# A minibinder against the flagellar chaperone FliS

The starting design is an 83-residue helical minibinder that lies across the helices of FliS, a flagellar secretion chaperone from Gammaproteobacteria. All structures and binding effects described here are computational predictions rather than measurements.

Target: MSKKDPKTMYRASALDSYSKVDVETKTAVQNPHHLISLLFEKGCVLLRQSTEQLKRDDSDGFYKSTSHAMQIVVGLRGILDIENGGDLAAQLYETYTAIGLSLSKARNEKDLVAIEKLYTALNELRDGWEAIK

Starting design: MPSPFERFERREEEWEEADGLTPRQAGRRNALWAFVRDLLGLDPDEPLPEDLTREAVARLFEAKGVDLAEEFWRAYEAWRAAR

Folding the sequences together gives this model.
């Protein structure tokens, strides 16, 4: 038997990694799918904005934008359903943690190249999310 | 000194302890706080204003097509009452 396509398996597992509506209430809480999409978009905008702020020597804006992006990353991690999302949820949790810590380091060092790499990483996660919803 | 990332992480733990939230509830509140802070144009460390109305919250969420206004409002009421 051939094994499953890795991209198909990632897509199905990624959906399970984010919490669904609380089934016990049935009617009160919606799937946070659109919220996740908006958080990804804002995070990517903030990282791009921060590189432009660095280039024009706007330190105050740079620190505010990267701080805001860190809040977005913690939010994306916080919505993960660790208890029911399996190994992929655990891997995504570690990925968001790594992004947040790397962003903290890049912020302290004003490391433009590191921030551009973090933008790429977050944007790839966003693209993957948008492909499966 | 702790990074902003560590401060946002610690906030989840504080909500679990102070407000009796499960980790899932605290993480979800953290995501909703990040979203509303962005919509209001607040600095990352700036606290939410304590004078939001239910109607203002409903309009913010409706404008973005996010059907979570009541979940946010209940968490916000609890947070504000503890202040």
């Amino acid at each position: 038997m051939s094994k499953k396509d890795p991209k198909t398996m990632y897509r199905a597992s990624a959906l399970d990694s984010y919490s669904k509506v609380d089934v016990e209430t049935k009617t009160a809480v919606q799937n946070p799918h659109h919220l996740i999409s908006l958080l990804f978009e804002k995070g990517c905008v903030l990282l791009r904005q921060s590189t432009e702020q660095l280039k024009r020597d706007d330190s105050d804006g740079f620190y505010k934008s990267t701080s805001h992006a860190m809040q977005i990353v913690v939010g994306l991690r916080g919505i993960l359903d660790i208890e029911n999302g399996g190994d992929l949820a655990a891997q995504l949790y570690e990925t968001y943690t790594a992004i947040g810590l790397s962003l903290s380091k890049a912020r302290n060092e004003k490391d433009l190249v590191a921030i551009e790499k973090l933008y790429t990483a977050l944007n790839e996660l966003r693209d993957g999310w948008e492909a499966i919803k | 000194m702790p990074s902003p990332f560590e401060r946002f992480e610690r906030r989840e733990e504080e909500w679990e302890e102070a407000d009796g939230l499960t980790p899932r509830q605290a993480g979800r509140r953290n995501a909703l706080w990040a979203f509303v802070r962005d919509l209001l144009g607040l600095d990352p460390d700036e606290p939410l204003p304590e004078d939001l109305t239910r109607e203002a919250v409903a309009r913010l969420f409706e404008a973005k097509g996010v059907d979570l206004a009541e979940e946010f409002w209940r968490a916000y009421e609890a947070w504000r009452a503890a202040r």

The binder's first helix sets Pro4, Phe5 and Phe8 around target Met70, and its Glu9 forms a salt bridge with target Arg77. On the second helix, Ala31 faces target Gly75 and Ile79, Phe35 meets target Leu35 and Leu38, and Asp38 pairs with target Lys42. Further along, binder Val66 and Leu68 lie beside target Leu35.

Mutations always refer to the binder. Each mutant is made from, and compared with, the working design, which is the best one up to that point.

## The second helix and its surroundings

Binding to the target, given Arg28→Met/Ala31→Lys/Asp43→Glu, is predicted to drop sharply. The mutant has no reliable modelled position on FliS. Methionine cannot replace Arg28's hydrogen bond to the backbone of target Gln30, and lysine may be too long for the space Ala31 occupies against target Gly75 and Ile79. Asp43 only grazes the target.

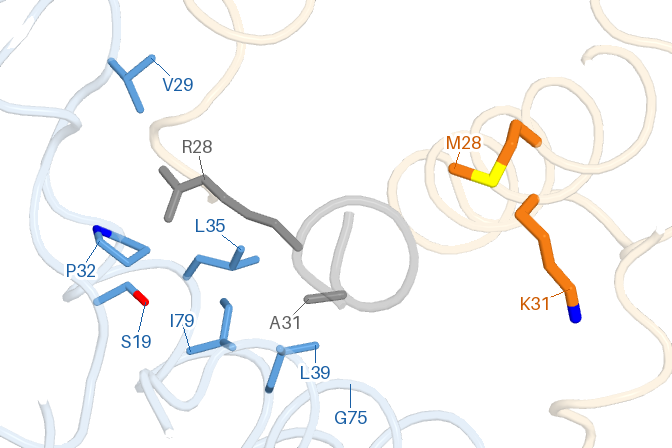
Arg28→Met/Ala31→Lys overlaid on the earlier pose near target Val29, Gly75 and Ile79, with old side chains gray, new ones orange and target residues blue. Here and below, any dashes link polar atoms that lie close in one sampled model; the discussion ignores those that don't recur across predictions.

The predicted binding verdict for Arg24→Asn: improved. Arginine hydrogen-bonds to target Ser19 and the backbone of Lys20, whereas asparagine engages a different stretch, bonding to target Asp81, Glu83 and the backbone of Ile82. Binder Thr22 and Pro23 join in along that loop, and Glu12 gains a salt bridge with target Arg77. The short amide, both donor and acceptor, seems to suit this polar edge. This mutant becomes the working design.

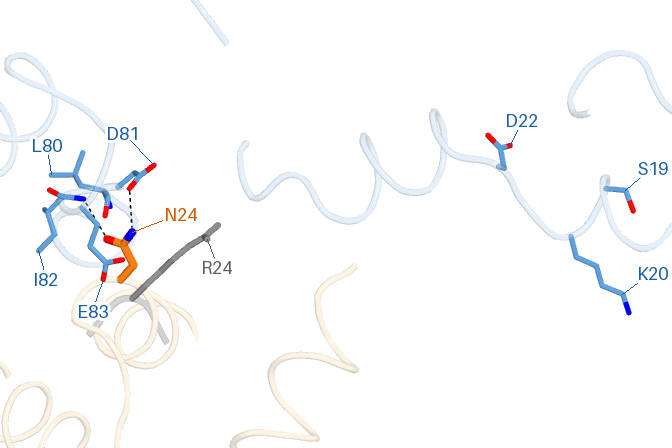
Arg24→Asn with target Ser19, Lys20, Asp81, Ile82 and Glu83.

Assuming the binder acquires Pro23→Lys/Asp38→Glu/Leu68→Phe, the complex is expected to be far less stable. Lys23 and Phe68 both touch more of the target than their predecessors. However, Glu38 keeps the salt bridge to target Lys42 while losing aspartate's hydrogen bond to target His68, and the backbone of Asn24 lets go of target Glu83. These polar losses may outweigh the added contact.

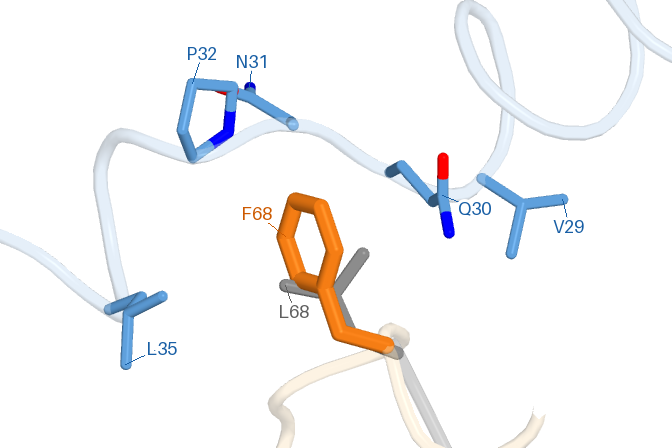
Leu68→Phe beside target Gln30, Asn31, Pro32 and Leu35.

Adding Glu12→Met/Asn24→Gly/Asp67→Asn should make binding much weaker. No dependable complex emerges. Methionine cannot form Glu12's salt bridge with target Arg77, and glycine lacks the side chain that ties position 24 to target Asp81 and Glu83. Either loss seems a likelier cause than the change at Asp67, which hardly reaches the target.

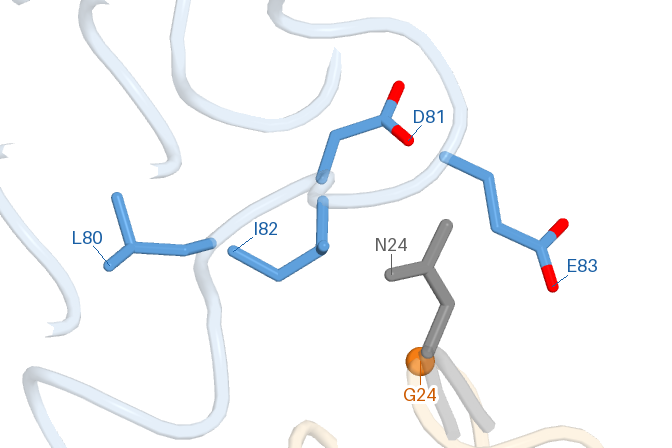
Asn24→Gly next to target Leu80, Asp81, Ile82 and Glu83.

## The first helix and the Met70 patch

With Phe8→Tyr/Asp67→Pro, predicted binding falls steeply. The mutant cannot be placed with confidence. Phe8 rests against target Met70, Gln71 and Val74, where an added hydroxyl might be buried without a partner. Proline could also distort the binder's loop at position 67, so the cause is unresolved.

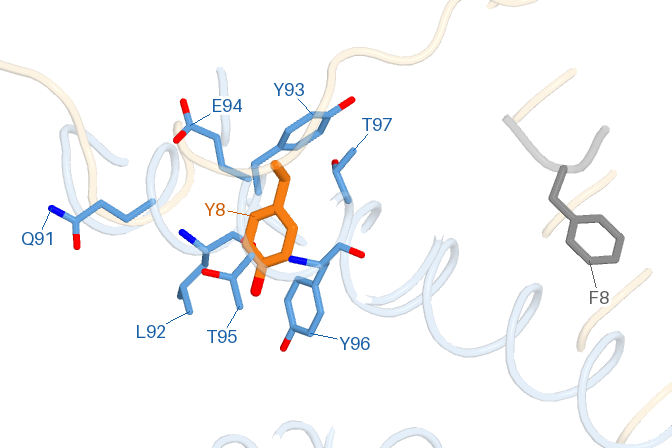
Phe8→Tyr overlaid on the earlier pose, with target residues Gln91 through Thr97.

For Ser3→Pro/Phe8→Tyr/Asp38→Tyr, the computed verdict is much worse binding. The binding mode is again uncertain. Ser3 only brushes target Ser104, but tyrosine at 38 removes the charge that pairs with target Lys42. Both Phe8→Tyr mutants fare badly, which casts suspicion on the hydroxyl without isolating it.

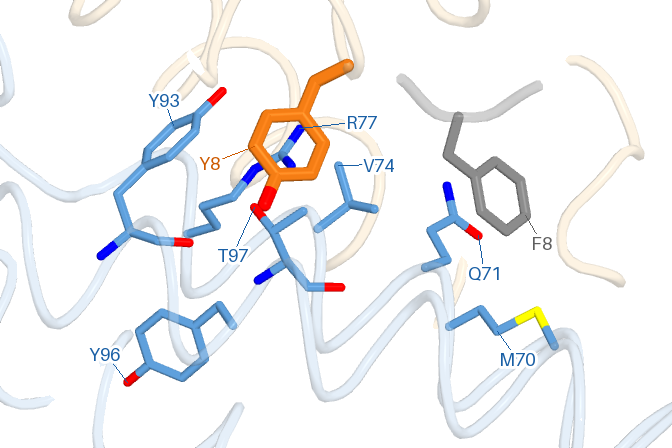
Phe8→Tyr overlaid on the earlier pose among target Met70, Gln71, Val74 and Arg77.

If the binder takes on Glu9→Asp/Arg10→Glu/Val66→Asp, the complex is predicted to be much less stable. No trustworthy arrangement is found. Aspartate at 9 may be too short to reach target Arg77, while aspartate at 66 puts a charge where valine lies against target His34 and Leu35. Arg10 has no lasting target contact to lose.

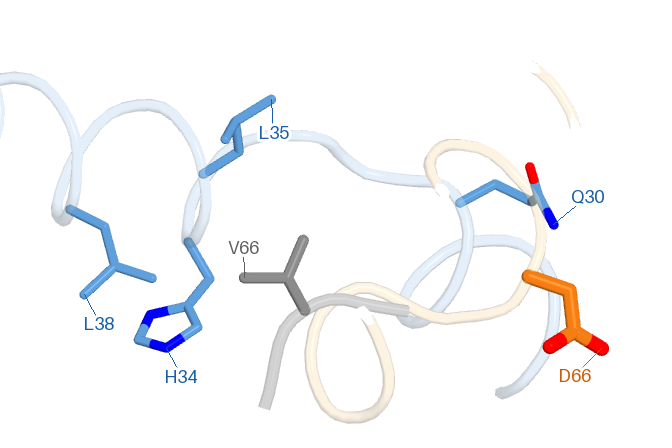
Val66→Asp overlaid on the earlier pose near target His34, Leu35 and Leu38.

Introducing Pro4→Val should weaken binding greatly. Valine keeps proline's contacts with target Ser67 and Met70 but loses the one with target Arg107. Proline often suits the start of a helix, so its rigidity may help in this design, though the contacts alone do not explain so large a drop.

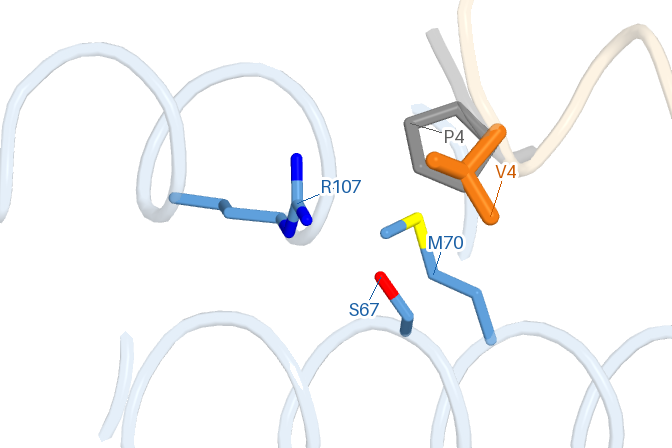
Pro4→Val with target Ser67, Met70 and Arg107.

Given Pro4→Tyr/Ala34→Asn/Asp38→Tyr, modelled binding drops heavily. The mutant's placement is unreliable. Every side chain grows: at position 4 beside target Met70, at 34 against target Gln71, and at 38, which also gives up its salt bridge with target Lys42. Crowding and the lost charge are both plausible causes.

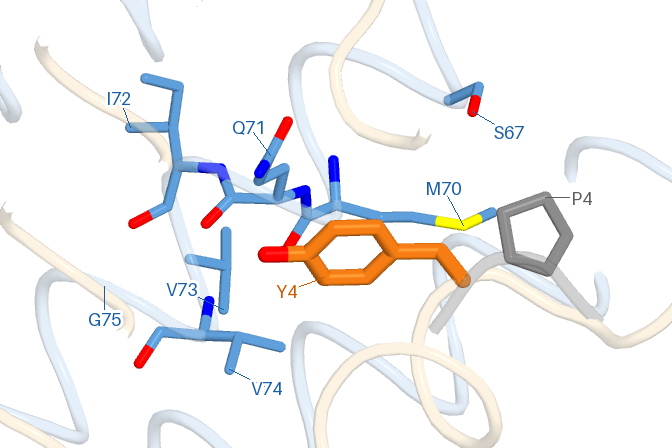
Pro4→Tyr overlaid on the earlier pose near target Ser67, Met70, Gln71 and Val74.

## The edges near target Arg77, Ile82 and Leu35

The prediction for Pro23→Tyr is worsened binding. Tyrosine keeps the contact with target Ile82 and adds hydrogen bonds to target Tyr93 and, through its backbone, Glu83. Meanwhile, Asn24 loses its own backbone bond to Glu83, and binder Leu68 leaves target Gln30. The Lys23 mutant loses that same backbone bond, suggesting that proline helps position its neighbor.

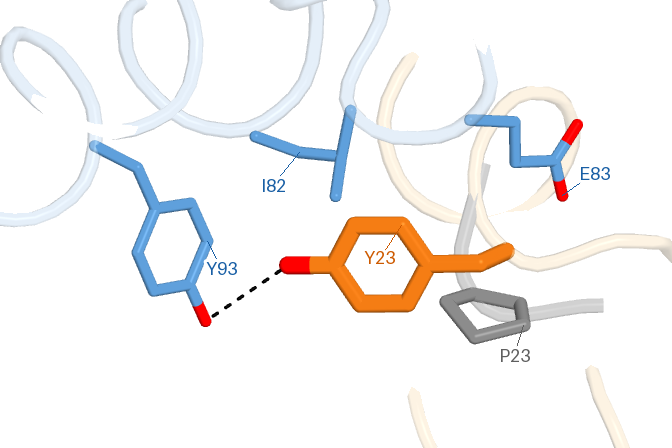
Pro23→Tyr with target Ile82, Glu83 and Tyr93.

Assuming Glu12→Arg, the modelled complex is far less stable. The salt bridge with target Arg77 gives way to two positive charges close together. As this is the only mutation, it is good evidence that the charge at position 12 matters.

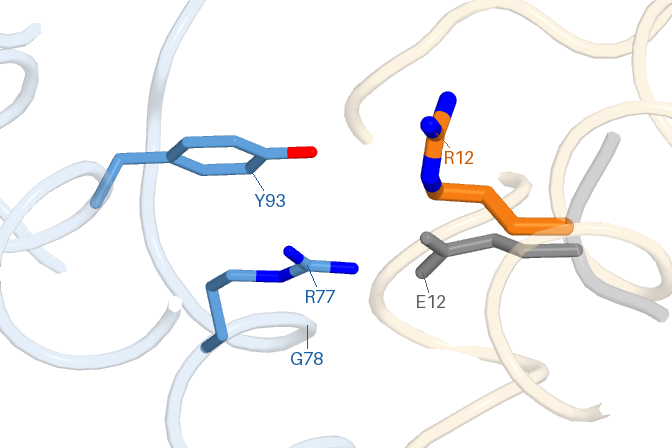
Glu12→Arg near target Arg77, Gly78 and Tyr93.

Adding Asn24→His/Ala31→Asn/Pro44→Val is expected to make binding much weaker. His24 bonds to the backbone of target Ile79 instead of the Asp81–Glu83 stretch, and binder Glu12, Thr22 and Pro23 lose their partners too. Asn31 trades target Ile79 for Leu39, while Val44 still touches target Ser67. The loss of the network that arrived with Asn24 probably contributes.

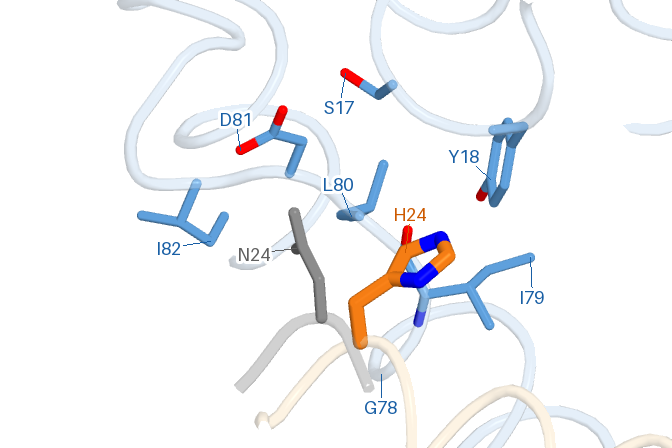
Asn24→His near target Gly78, Ile79, Asp81 and Ile82.

Binding, given Val66→Ser, is predicted to drop. Valine lies against target His34 and Leu35, whereas the smaller, polar serine holds no steady contact. Far from the mutation, Glu12 loses target Arg77 and Thr22 loses target Glu83, although binder Asn24 and Gln25 find new contacts. Valine's nonpolar bulk may help seat the binder as a whole.

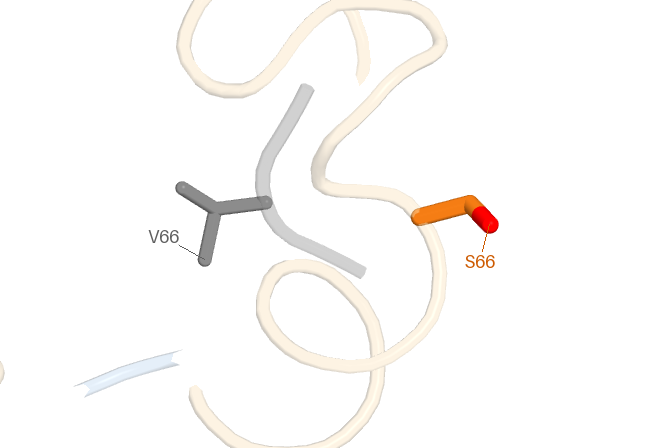
Val66→Ser, with the old binder overlaid on the new pose and no target residue near enough to draw.

## Contacts around target Gln71, His34 and Asp22

The computed verdict on Arg37→Tyr/Lys64→Arg: improved binding. Tyr37 replaces a hydrogen bond to target Gln71 with packing against it, while Arg64 keeps lysine's backbone bond to target His34. Binder Ala34 gains target Ile72, although Asp38 loses its hydrogen bond to target His68 and the Asn24 side chain its bond to target Glu83. Closer packing around Gln71 may explain the gain, but neither mutation is tested alone. Both are carried into the working design.

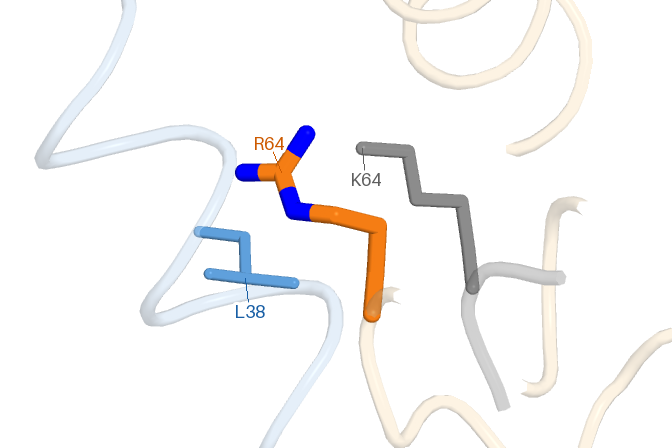
Lys64→Arg near target Leu38.

With Thr22→Ser/Glu71→Asp in the binder, the complex is expected to be about as stable as before. Serine loses threonine's hydrogen bond to target Glu83, and Asp71, like the glutamate it replaces, sits near the like charge of target Asp22. That hydrogen bond appears dispensable, unless another change offsets it. The working design is unchanged.

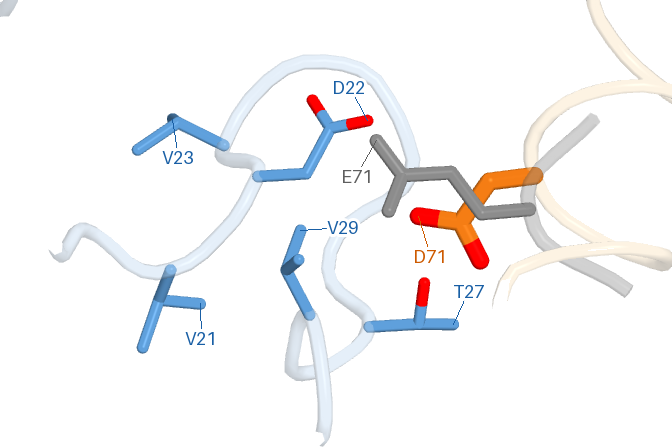
Glu71→Asp near target Val21, Asp22 and Val23.

Adding Glu12→Leu/Asn24→Asp/Gln25→Asn should make binding far weaker. The modelling yields no convincing complex. Leucine removes the salt bridge with target Arg77, and Asp24 would bring a negative charge up to target Asp81 and Glu83. The shorter Asn25 may also miss the backbone of target Val23, which glutamine reaches.

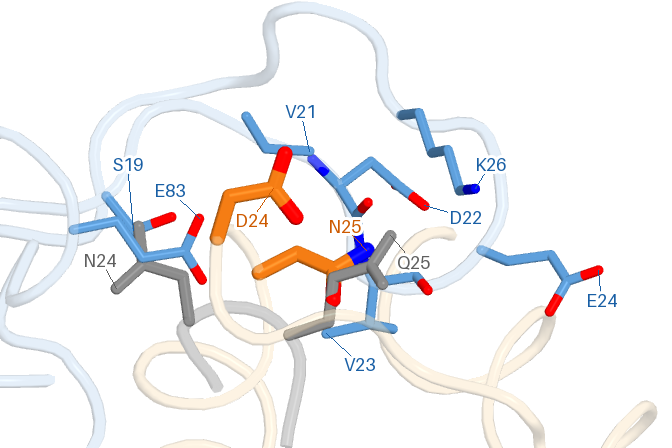
Asn24→Asp/Gln25→Asn overlaid on the earlier pose near target Asp22, Val23 and Glu83.

## The first helix and the Asp81 loop

Under Glu9→Asp/Leu21→Ile, predicted binding declines. Asp9 no longer pairs with target Arg77 and only skims Leu101, while Ile21 loses leucine's faint contact with target Val23. The binder shifts, with Phe8 moving toward target Thr97 and Gly100 as Phe5 leaves Gly100 and Leu101. Glutamate's extra length probably helps hold the first helix in register.

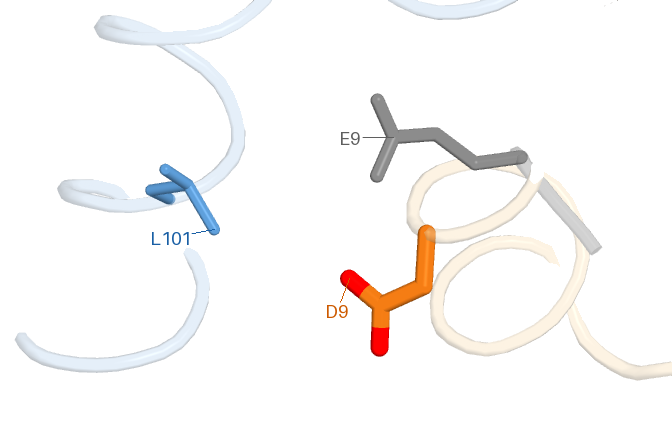
Glu9→Asp near target Leu101, with the old binder overlaid on the new pose.

The predicted verdict for Pro4→Val/Asn24→Arg/Asn30→Gln: improved binding. Val4 now touches target Ser104 and Arg107 as well as Ser67 and Met70. Arg24 exchanges asparagine's hydrogen bonds for a salt bridge with target Asp81, and Gln30 rests against target Val74, which asparagine only grazes. This mutant becomes the working design. Since Pro4→Val alone and Arg24 in the starting design are both less favorable, their effects seem to depend on context, and no single mutation can take the credit.

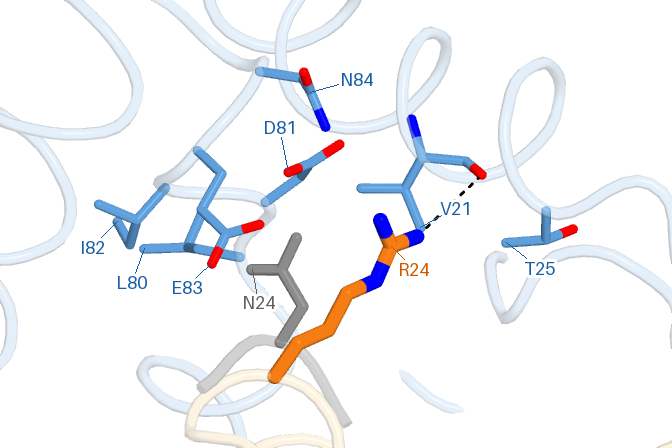
Asn24→Arg near target Asp81, Ile82 and Glu83.

Assuming the binder acquires Val4→Trp, the complex is predicted to be less stable. Tryptophan keeps the contacts with target Ser67, Met70 and Arg107, and meets Ser104 through a backbone hydrogen bond instead of packing. Elsewhere, Arg24 loses its salt bridge with target Asp81, so the large ring may be nudging the binder out of place. Valine is retained.

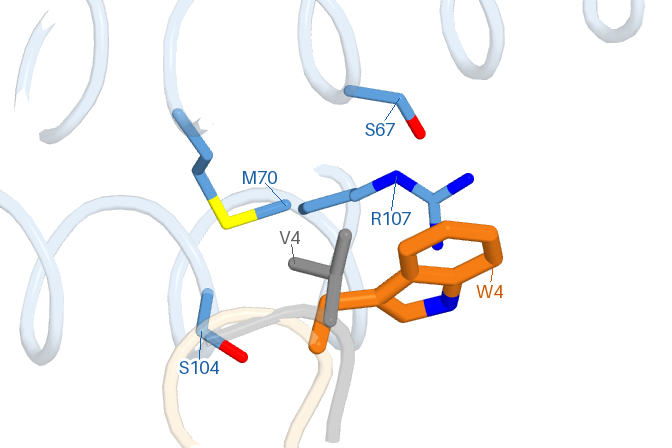
Val4→Trp with target Ser67, Met70, Ser104 and Arg107.

## The resulting complex

The best design overall is the Pro4→Val/Asn24→Arg/Asn30→Gln mutant, with a confidently modelled interface and far better predicted binding than the start. Position 24 is back to arginine, so the net changes are Pro4→Val/Asn30→Gln/Arg37→Tyr/Lys64→Arg.

Final design: MPSVFERFERREEEWEEADGLTPRQAGRRQALWAFVYDLLGLDPDEPLPEDLTREAVARLFEARGVDLAEEFWRAYEAWRAAR

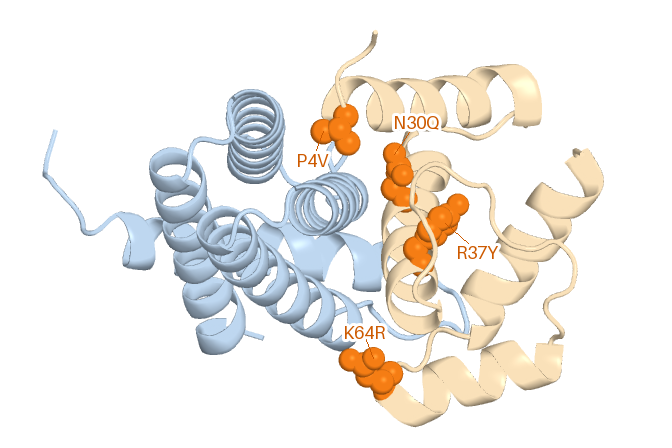
The whole final complex, with the target pale blue, the binder pale orange and side chains that differ from the start as orange spheres.

## What FliS wants from a binder

The predictions favor a nonpolar core, with binder Phe5 and Phe8 over target Met70 and Val74, and Phe35 against target Leu35 and Leu38. Position 4 suits a compact residue, proline or valine depending on the rest of the design. The best design keeps alanine at 31 and 34, with Gln30 and Tyr37 against target Val74 and Gln71, although these choices are not tested singly. At 66, valine is preferred to serine.

Around that core, the predictions favor complementary charges: glutamates at 9 and 12 for target Arg77, and aspartate at 38 for target Lys42. Position 24 does best as asparagine or arginine engaging target Asp81, with proline before it.

The changes to avoid are a positive charge at 12, a shorter acid at 9 and bulky rings at 4 or 23. Tyrosine at 8 or 38 and an acid at 24 are also suspect, though seen only in combination. Extra local contacts do not ensure better predicted binding, particularly when they cost a polar interaction elsewhere.